Tuning an antibody Fv against an XRE family regulator

The target is an XRE family transcriptional regulator from Morganellaceae, or possibly one domain of it. The site is a patch of helices and adjoining loops that mixes charged and hydrophobic side chains.

Target sequence: MQSSDRLRIEREKLGLTQIEIAKTCGVSYRTYCDYEAGKTEPKASFFAQLDEMGADVLFILTGQYSAKSNISVEEQKLIENYRAMSEESRLNMQAVGNVFAQSTSGKRIKNG

Starting antibody Fv, heavy and light chains: VH: QVQLQESGPGLVKPSETLSLTCTVSGFSLKFKPVHWVRQAPGKGLEWLGVILSRGSTNYNTPFTSRLTISVDTSKNQFSLKLSSVTAADTAVYYCARLLTMGGDHWGQGTLVTVSS VL: EIVLTQSPDFQSVTPKEKVTITCRASQSVGNSLHWYQQKPDQSPKLLIKHASQSLSGIPSRFSGSGSGTDFTLTINSLEAEDAATYYCQQDKGLSRTFGQGTKLEIK

In silico complex, binder last:
């Protein structure tokens, strides 16, 4: 799968037609179609616009999803809450999280 | 599980401005296109316009002088305003996300009647 | 503006028979032509995208064909639940347009 194919995938995830994404990013329709056909490569500023719109630019360029794409809605909410906490609360959450994670990773029977 | 729901007054007087809100729920859809489509009773579907990912708009030609589509990202709400309405603007109004990877998502529609 | 003209406007059809609905564009739309079904008091439902691409959850009896200016929606074995109005819709340009609709009723 080429980067031009991954560009098309990300455009479709955004819900934009080729002419719509061209308009939104300030390139001609022909120019954008050439990008998806693999005839020319977009400038860095074009990818910056895609990133601002929520496209996974790392996936487009490399085939690997960004960390943002790999976290669940549940995980995102947890991260957002953590970042909104005071420093003291964050330290407490780290301590609690560490205890729970150690308990899970040590799944050997302790009461046996 | 994107959901869209239209809301607004069901009755608007002629010459006034029709104003509708589309509330999106599920997760943040900031920067995602939202379309407006209407259907007069007993008639076909009519695309009105779209607000695109960066806030630019495309309007159906007959509506360019009367239609404004906007977004309030703090409320996850999209707005439609249609000025100088007449009885011909009586319709069910839909907001929708069209042709995403998972298909379409449409609101249930809201009837707006233009009458004295 | 790209005008989409559907044919027929209305058709009364017998269950189990094959039904075809056509959509003609006033200028080429490539494969940027999509088909919708709308049952009374319901929102439109996407059936076929990009002229011929099927969608998950849509019965296989629905198929689409064509490119450029001439498009066809086919229902191979009509079911009673297929009584609805069908629309083609194009998004080749910045303005989207719908055809005028084709109403199917069951005899």
């Amino acid at each position: 799968m080429q980067s031009s194919d991954r560009l098309r995938i990300e455009r479709e995830k955004l819900g934009l037609t080729q002419i719509e994404i061209a308009k939104t990013c300030g390139v001609s329709y022909r120019t954008y179609c050439d990008y998806e056909a693999g005839k020319t490569e977009p400038k860095a500023s074009f990818f910056a616009q895609l990133d601002e719109m929520g496209a996974d630019v790392l996936f487009i360029l490399t085939g690997q999803y960004s960390a943002k794409s790999n976290i669940s809605v549940e995980e995102q909410k947890l991260i957002e809450n953590y970042r909104a906490m005071s420093e003291e609360s964050r330290l407490n959450m780290q301590a609690v999280g560490n205890v729970f994670a150690q308990s899970t990773s040590g799944k050997r029977i302790k009461n046996g | 599980q994107v959901q869209l729901q239209e809301s607004g007054p069901g009755l608007v007087k002629p010459s006034e401005t029709l104003s509708l809100t589309c509330t999106v729920s599920g997760f943040s859809l900031k920067f995602k296109p939202v379309h407006w489509v209407r259907q007069a009773p007993g008639k076909g579907l009519e695309w009105l316009g779209v607000i695109l990912s960066r806030g630019s708009t495309n309007y159906n030609t007959p509506f360019t002088s009367r239609l404004t589509i906007s977004v309030d990202t703090s409320k996850n709400q999209f707005s439609l305003k249609l000025s100088s309405v007449t009885a011909a603007d009586t319709a069910v109004y839909y907001c929708a996300r069209l042709l995403t990877m998972g298909g379409d998502h449409w609101g249930q529609g809201t009837l707006v009647t233009v009458s004295s | 503006e790209i005008v989409l003209t559907q044919s027929p406007d209305f058709q009364s059809v017998t269950p189990k028979e094959k039904v075809t609905i056509t959509c003609r564009a006033s200028q080429s739309v490539g494969n940027s032509l999509h088909w919708y079904q709308q049952k009374p008091d319901q929102s439109p439902k996407l059936l076929i995208k990009h002229a011929s691409q099927s969608l998950s959850g849509i019965p296989s009896r629905f198929s689409g064909s064509g490119s450029g200016t001439d498009f066809t929606l086919t229902i191979n074995s009509l079911e009673a639940e297929d009584a609805a109005t069908y629309y083609c819709q194009q998004d080749k340009g910045l303005s989207r347009t719908f055809g005028q609709g084709t109403k199917l009723e069951i005899k």

Every structure and binding outcome here comes from computation, not from experiment. Residues are numbered sequentially along each chain, not by an antibody scheme.

At the start, CDR-H2 makes much of the contact: heavy Leu52 rests on target Glu20, heavy Arg54 forms a salt bridge with target Glu52, and heavy Asn58 hydrogen-bonds to target Lys23. In CDR-L3, light Leu94 lies across target Ile19, Glu20 and Lys23, while light Arg96 pairs with that same Glu20. Each design is made from the best design so far and compared with it, and its edits are kept only if it comes out ahead.

1. Heavy Leu52Ala + light Leu94Ile is predicted to bind far more weakly than the starting design. No reliable pose emerges, so the new contacts are unknown. Both leucines originally lean on target Glu20, and shortening one while reshaping the other may undo that packing, though neither edit can be singled out.

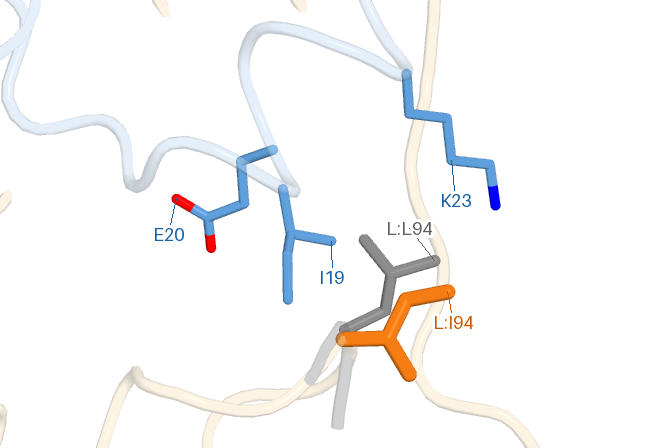
Light Leu94Ile, with the old side chain in gray, the new one in orange, and target Ile19, Glu20 and Lys23 in blue. In every panel, a dashed line is a polar contact in that particular model; the discussion ignores those that don't recur across predictions.

2. Heavy Arg54Asn + heavy Asn58Glu comes out behind in the prediction. Heavy Asn54 keeps the hydrogen bond to the backbone of target Thr24, but loses arginine's salt bridge to target Glu52 and its contact with target Met53. Heavy Glu58 turns a hydrogen bond with target Lys23 into a salt bridge, apparently without making up the difference.

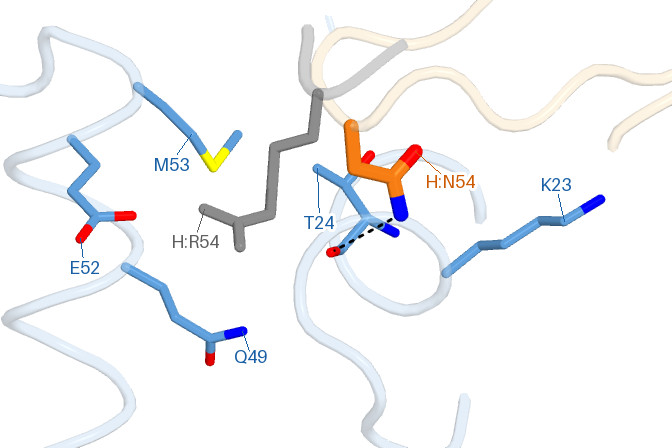
Heavy Arg54Asn beside target Thr24, Glu52 and Met53.

3. With heavy Leu52Ile + heavy Thr100Leu, computed binding goes down. Heavy Ile52 reaches target Leu16 and Thr24 as well as Glu20, while heavy residue 100 only grazes the target before and after. However, heavy Arg54 loses its hold on target Thr24, and heavy Ser53 leaves target Met53. Isoleucine branches close to the backbone and may displace its neighbors, although the second edit could also contribute.

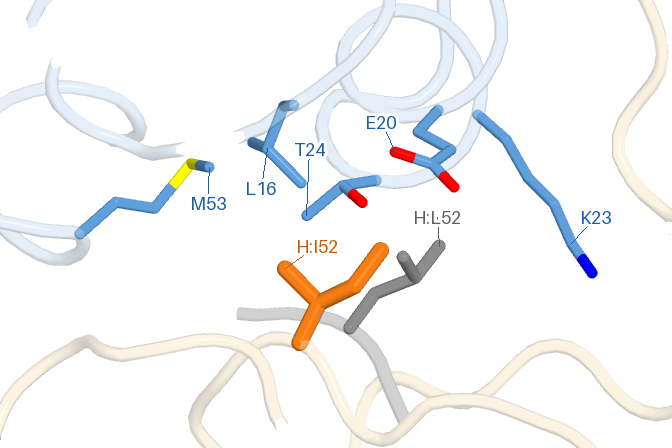
Heavy Leu52Ile among target Leu16, Glu20 and Thr24.

4. Heavy Ser53Gln is computed to be favorable, and this becomes the best design so far. Serine touches only target Met53. Glutamine keeps that contact, adds target Leu16 and hydrogen-bonds to the backbone of target Leu14. Its length and amide tip seem to suit a spot where hydrophobic side chains flank exposed backbone. Nearby, heavy Lys32 gains a hydrogen bond to the backbone of target Lys13 and heavy Pro33 meets target Gly15, though heavy Asn58 packs less against target Lys23.

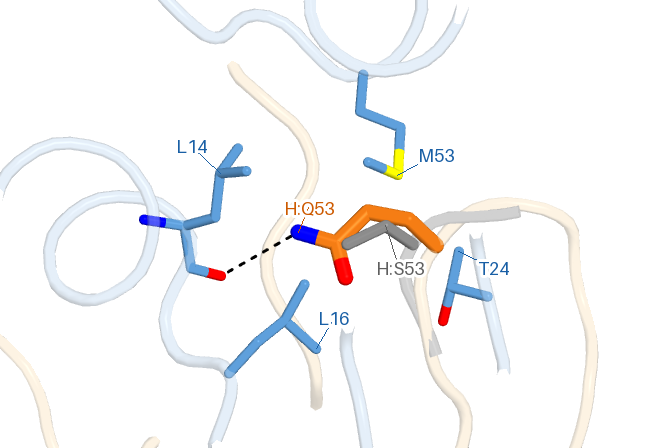
Heavy Ser53Gln with target Leu14, Leu16 and Met53.

5. Heavy Leu52Gly sends computed binding sharply down. The Fv can no longer be placed with confidence. Glycine removes the side chain that rests on target Glu20 and makes the backbone more flexible, so the loop probably loses both a contact and some of its shape.

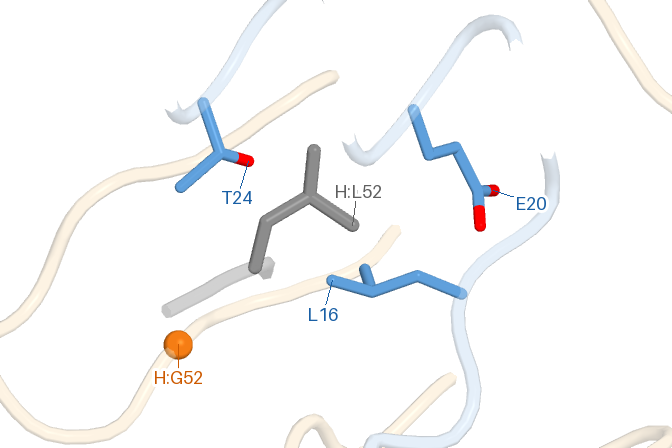
Heavy Leu52Gly laid onto the earlier pose, near target Leu16, Glu20 and Thr24.

6. Heavy Leu98Gln is computed to be strongly unfavorable, with no dependable pose. The leucine only brushes target Gly15, so its target contacts do not explain the result. It may support CDR-H3 from within, a job that a polar amide would do poorly.

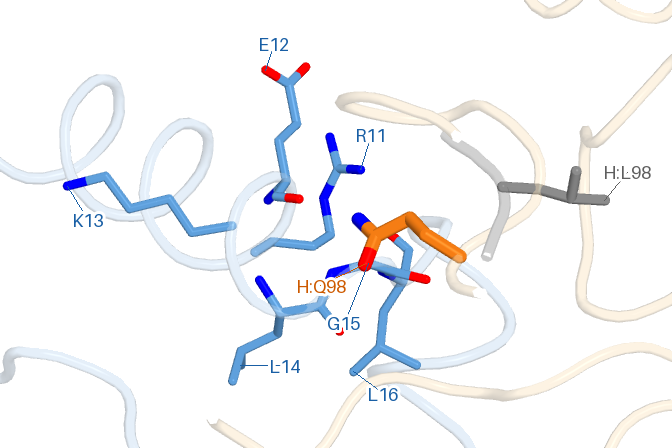
Heavy Leu98Gln laid onto the earlier pose, alongside target Arg11 through Leu16.

7. Heavy Ser56Ile + heavy Met101Ile is predicted to bind more tightly, and both edits join heavy Gln53 in the best design so far. Where serine hardly reaches target Lys23 and Thr24, heavy Ile56 sits against both, plausibly using the carbon-rich parts of these polar residues. Heavy Ile101 keeps methionine's contacts with target Glu12 and Lys13, and heavy Leu52 gains target Leu16. The contacts change more at heavy position 56, but the credit belongs to the pair.

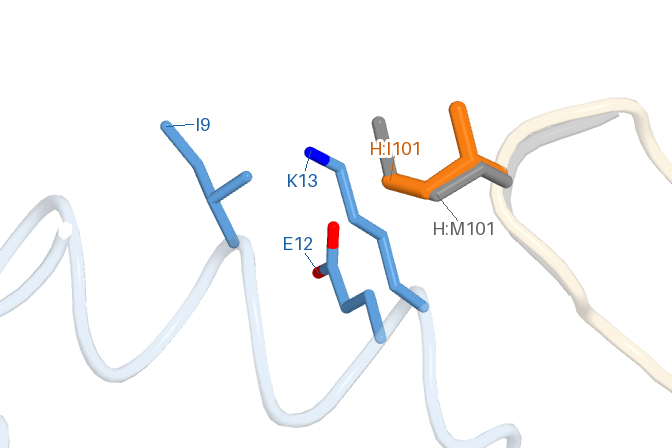
Heavy Met101Ile next to target Ile9, Glu12 and Lys13.

8. Heavy Lys30Thr + heavy Leu99Glu falls far behind in the prediction. Heavy residue 30 gives up a faint contact with target Gly54, and heavy Asn58 loses its hydrogen bond to target Lys23. Heavy Leu99 has no lasting contact with the target, whereas the glutamate just reaches target Glu12. Repulsion between the two acids, or a disturbed CDR-H3, could be responsible, but this design alone cannot separate the edits.

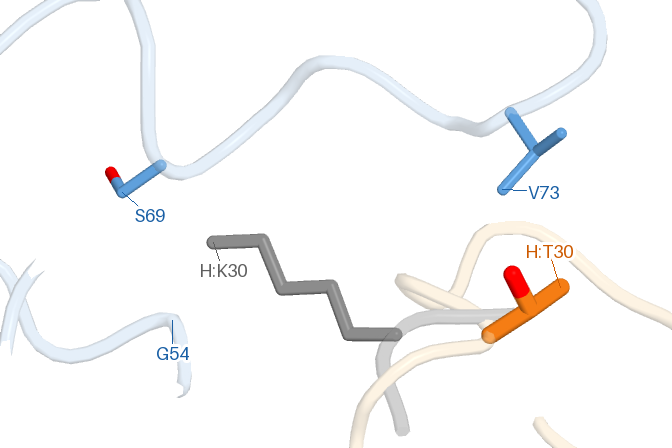
Heavy Lys30Thr with target Gly54, Ser69 and Val73.

9. Computed binding drops with heavy Gln53Ser + heavy Ile101Pro. The return to serine gives up target Leu16 and the bond to the Leu14 backbone, and heavy Pro33 slips off target Gly15. Heavy Pro101 still touches target Glu12 and Lys13, and heavy Phe31 gains target Glu52 and Met53. The loss fits design 4 in reverse, although proline's rigidity may matter too.

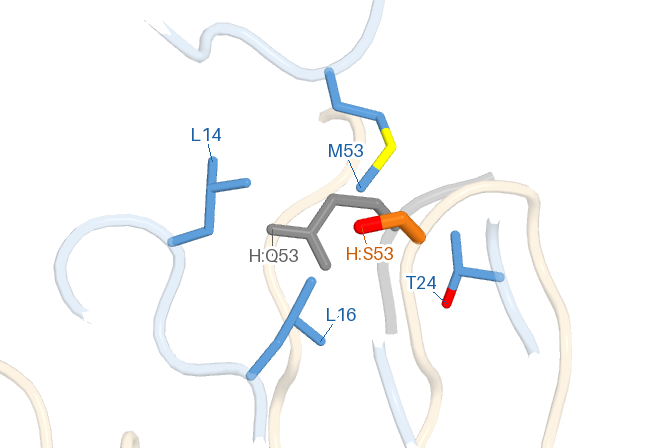
Heavy Gln53Ser facing target Leu14, Leu16 and Met53.

10. Light Lys92Ile + light Leu94Trp is predicted to bind much more weakly. Isoleucine cannot make lysine's hydrogen bond to target Tyr29. Tryptophan retains target Ile19 and Lys23 but loses Glu20, so a bigger side chain buys no wider contact. Heavy Arg54 also leaves target Met53, and heavy Asn58 loses its bond to target Lys23, suggesting that the disturbance spreads across both chains.

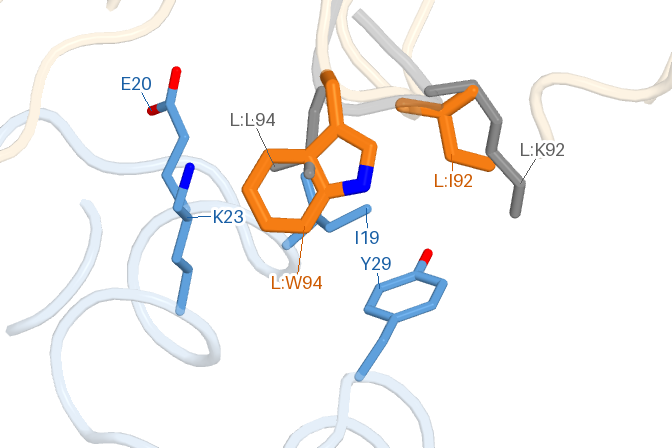
Light Leu94Trp and light Lys92Ile with target Ile19, Glu20, Lys23 and Tyr29.

11. Heavy Lys30Thr on its own leaves computed binding about level and is not kept. Lysine skims target Gly54, and threonine skims target Leu14, Met53 and Gly54, while heavy Phe27 picks up target Val73. This tolerance points to heavy Leu99Glu as the likely source of trouble in design 8.

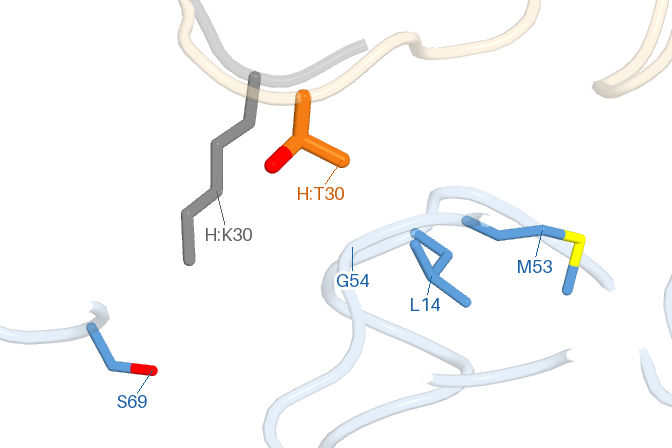
Heavy Lys30Thr near target Leu14, Met53 and Gly54.

12. Heavy Gln53Met is computed to be unfavorable. The new side chain lies against target Leu14, Leu16 and Met53, but lacks glutamine's hydrogen bond to the Leu14 backbone. Next door, heavy Arg54 loses its packing against target Thr24 and Met53. Since methionine and glutamine have similar reach, the amide appears to matter as well as the length.

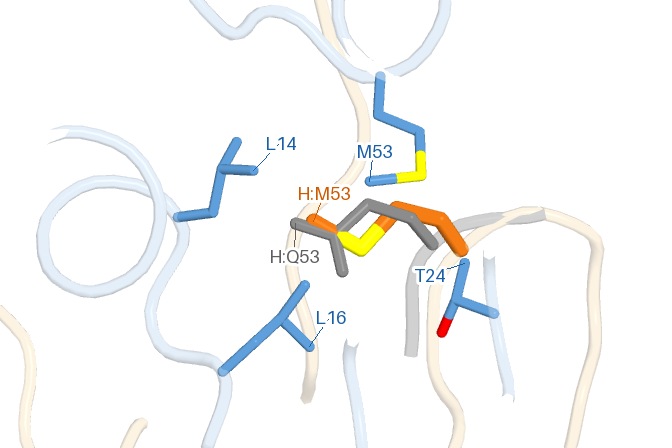
Heavy Gln53Met among target Leu14, Leu16, Thr24 and Met53.

13. Heavy Leu52Thr + heavy Arg54Tyr comes out far behind in the prediction and yields no trustworthy pose. Threonine offers less hydrophobic surface than the leucine covering target Leu16 and Glu20. Tyrosine lacks the charge of the arginine, which in the best design so far pairs with target Glu52 and hydrogen-bonds to target Gln49 and the Thr24 backbone. Either change could be costly.

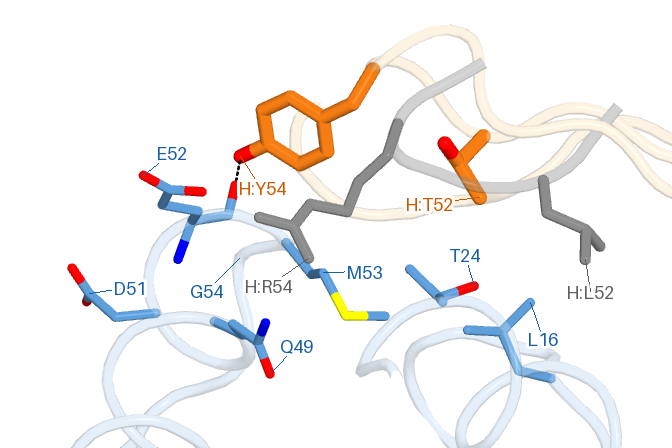
Heavy Arg54Tyr and heavy Leu52Thr with target Leu16, Thr24, Gln49, Glu52 and Met53.

14. With light Asp91Thr + light Leu94Asp, computed binding goes down steeply. Light Thr91 preserves the contact with target Thr17. Light Asp94, however, loses target Glu20 and scarcely reaches Ile19 and Lys23. Heavy Leu52 also lets go of target Leu16, and heavy Arg54 of target Met53. A short acid seems ill suited to a place beside the target's hydrophobic Ile19 and acidic Glu20, though its effect is not isolated.

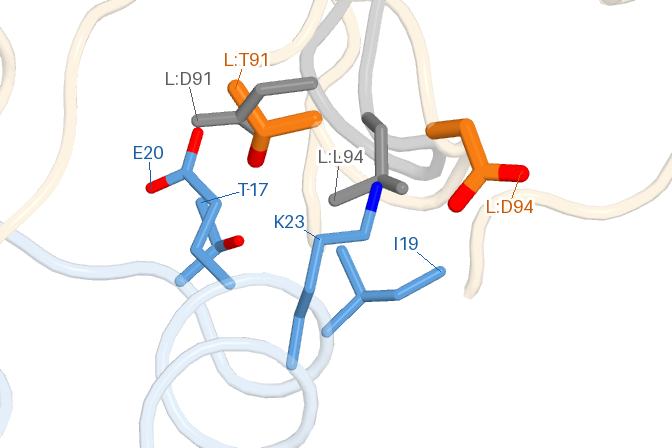
Light Leu94Asp and light Asp91Thr beside target Thr17, Ile19, Glu20 and Lys23.

15. Heavy Leu52Asn is predicted to bind far more weakly, and its placement on the target is uncertain. Asparagine has roughly leucine's branched shape but is polar. This suggests that the spot against target Leu16 and Glu20 needs hydrophobic character as well as bulk.

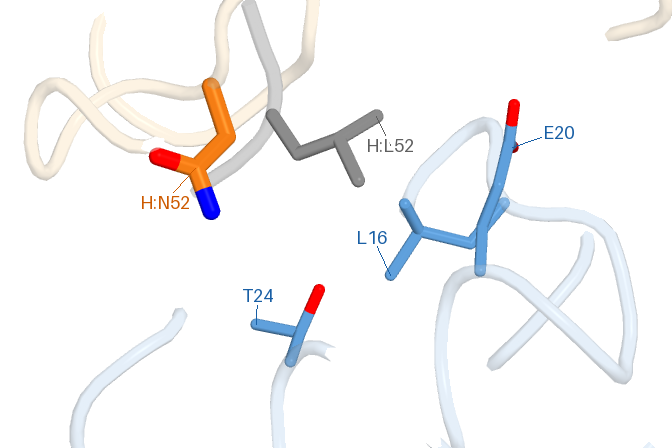
Heavy Leu52Asn laid onto the earlier pose, with target Leu16, Glu20 and Thr24.

16. Heavy Leu52Thr + heavy Arg54Gln is computed to be highly unfavorable, again without a reliable pose. Glutamine can form hydrogen bonds but cannot replace the salt bridge to target Glu52. The threonine shared with design 13 is a plausible cause, given the other results at heavy position 52, but both designs also remove the arginine.

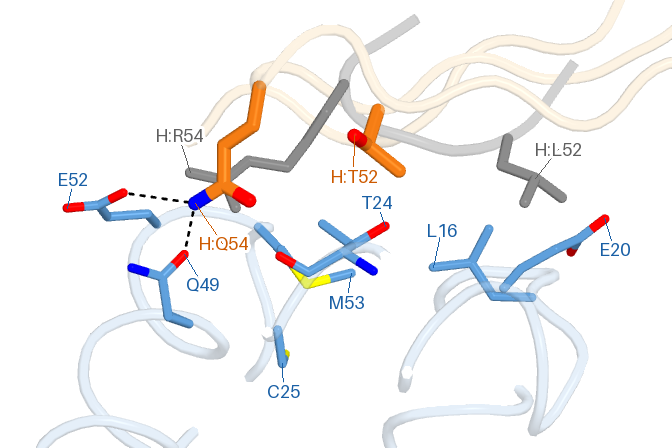
Heavy Arg54Gln and heavy Leu52Thr with target Leu16, Glu20, Thr24, Gln49 and Glu52.

The best design overall is design 7, which carries heavy Ser53Gln + heavy Ser56Ile + heavy Met101Ile. It is predicted to bind far more tightly than the start, and its interface is modelled with confidence.

Final design: VH: QVQLQESGPGLVKPSETLSLTCTVSGFSLKFKPVHWVRQAPGKGLEWLGVILQRGITNYNTPFTSRLTISVDTSKNQFSLKLSSVTAADTAVYYCARLLTIGGDHWGQGTLVTVSS VL: EIVLTQSPDFQSVTPKEKVTITCRASQSVGNSLHWYQQKPDQSPKLLIKHASQSLSGIPSRFSGSGSGTDFTLTINSLEAEDAATYYCQQDKGLSRTFGQGTKLEIK

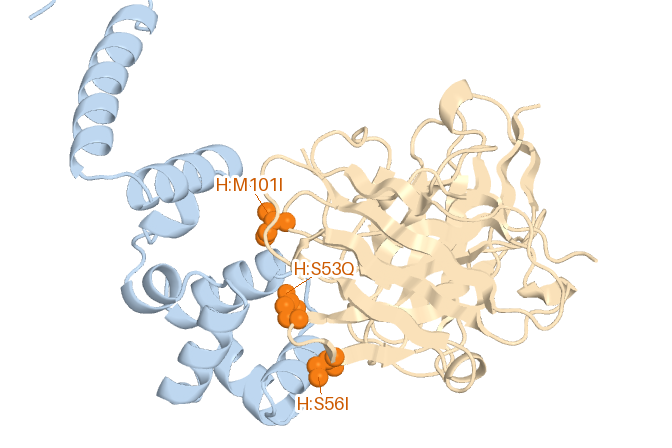
The final complex, with the target in pale blue, the Fv in pale orange and the side chains that differ from the start as orange spheres.

Against this target, the predictions favor an interface centered on CDR-H2. Heavy position 52 does best with leucine, lying on target Leu16 and Glu20. Heavy 53 favors glutamine, which both packs and bonds to the target Leu14 backbone. Evidence for the neighbors comes from paired edits: it supports a long, positive arginine at heavy 54 for target Glu52, a hydrophobic isoleucine at heavy 56 over target Lys23 and Thr24, and a hydrogen-bonding asparagine at heavy 58 for target Lys23.

Around that center, the favored design sets heavy Pro33 on target Gly15 and Leu16, and heavy Ile101 on target Glu12 and Lys13. It keeps the medium-sized, hydrophobic light Leu94 across target Ile19, Glu20 and Lys23, with light Lys92 bonding to target Tyr29 and light Arg96 pairing with target Glu20.

The predictions argue against small or polar residues at heavy 52 and against losing the amide at heavy 53. Less directly, they disfavor bulky or acidic residues at light 94. They also favor leaving heavy Leu98, and probably heavy Leu99, hydrophobic, even though these two hardly meet the target.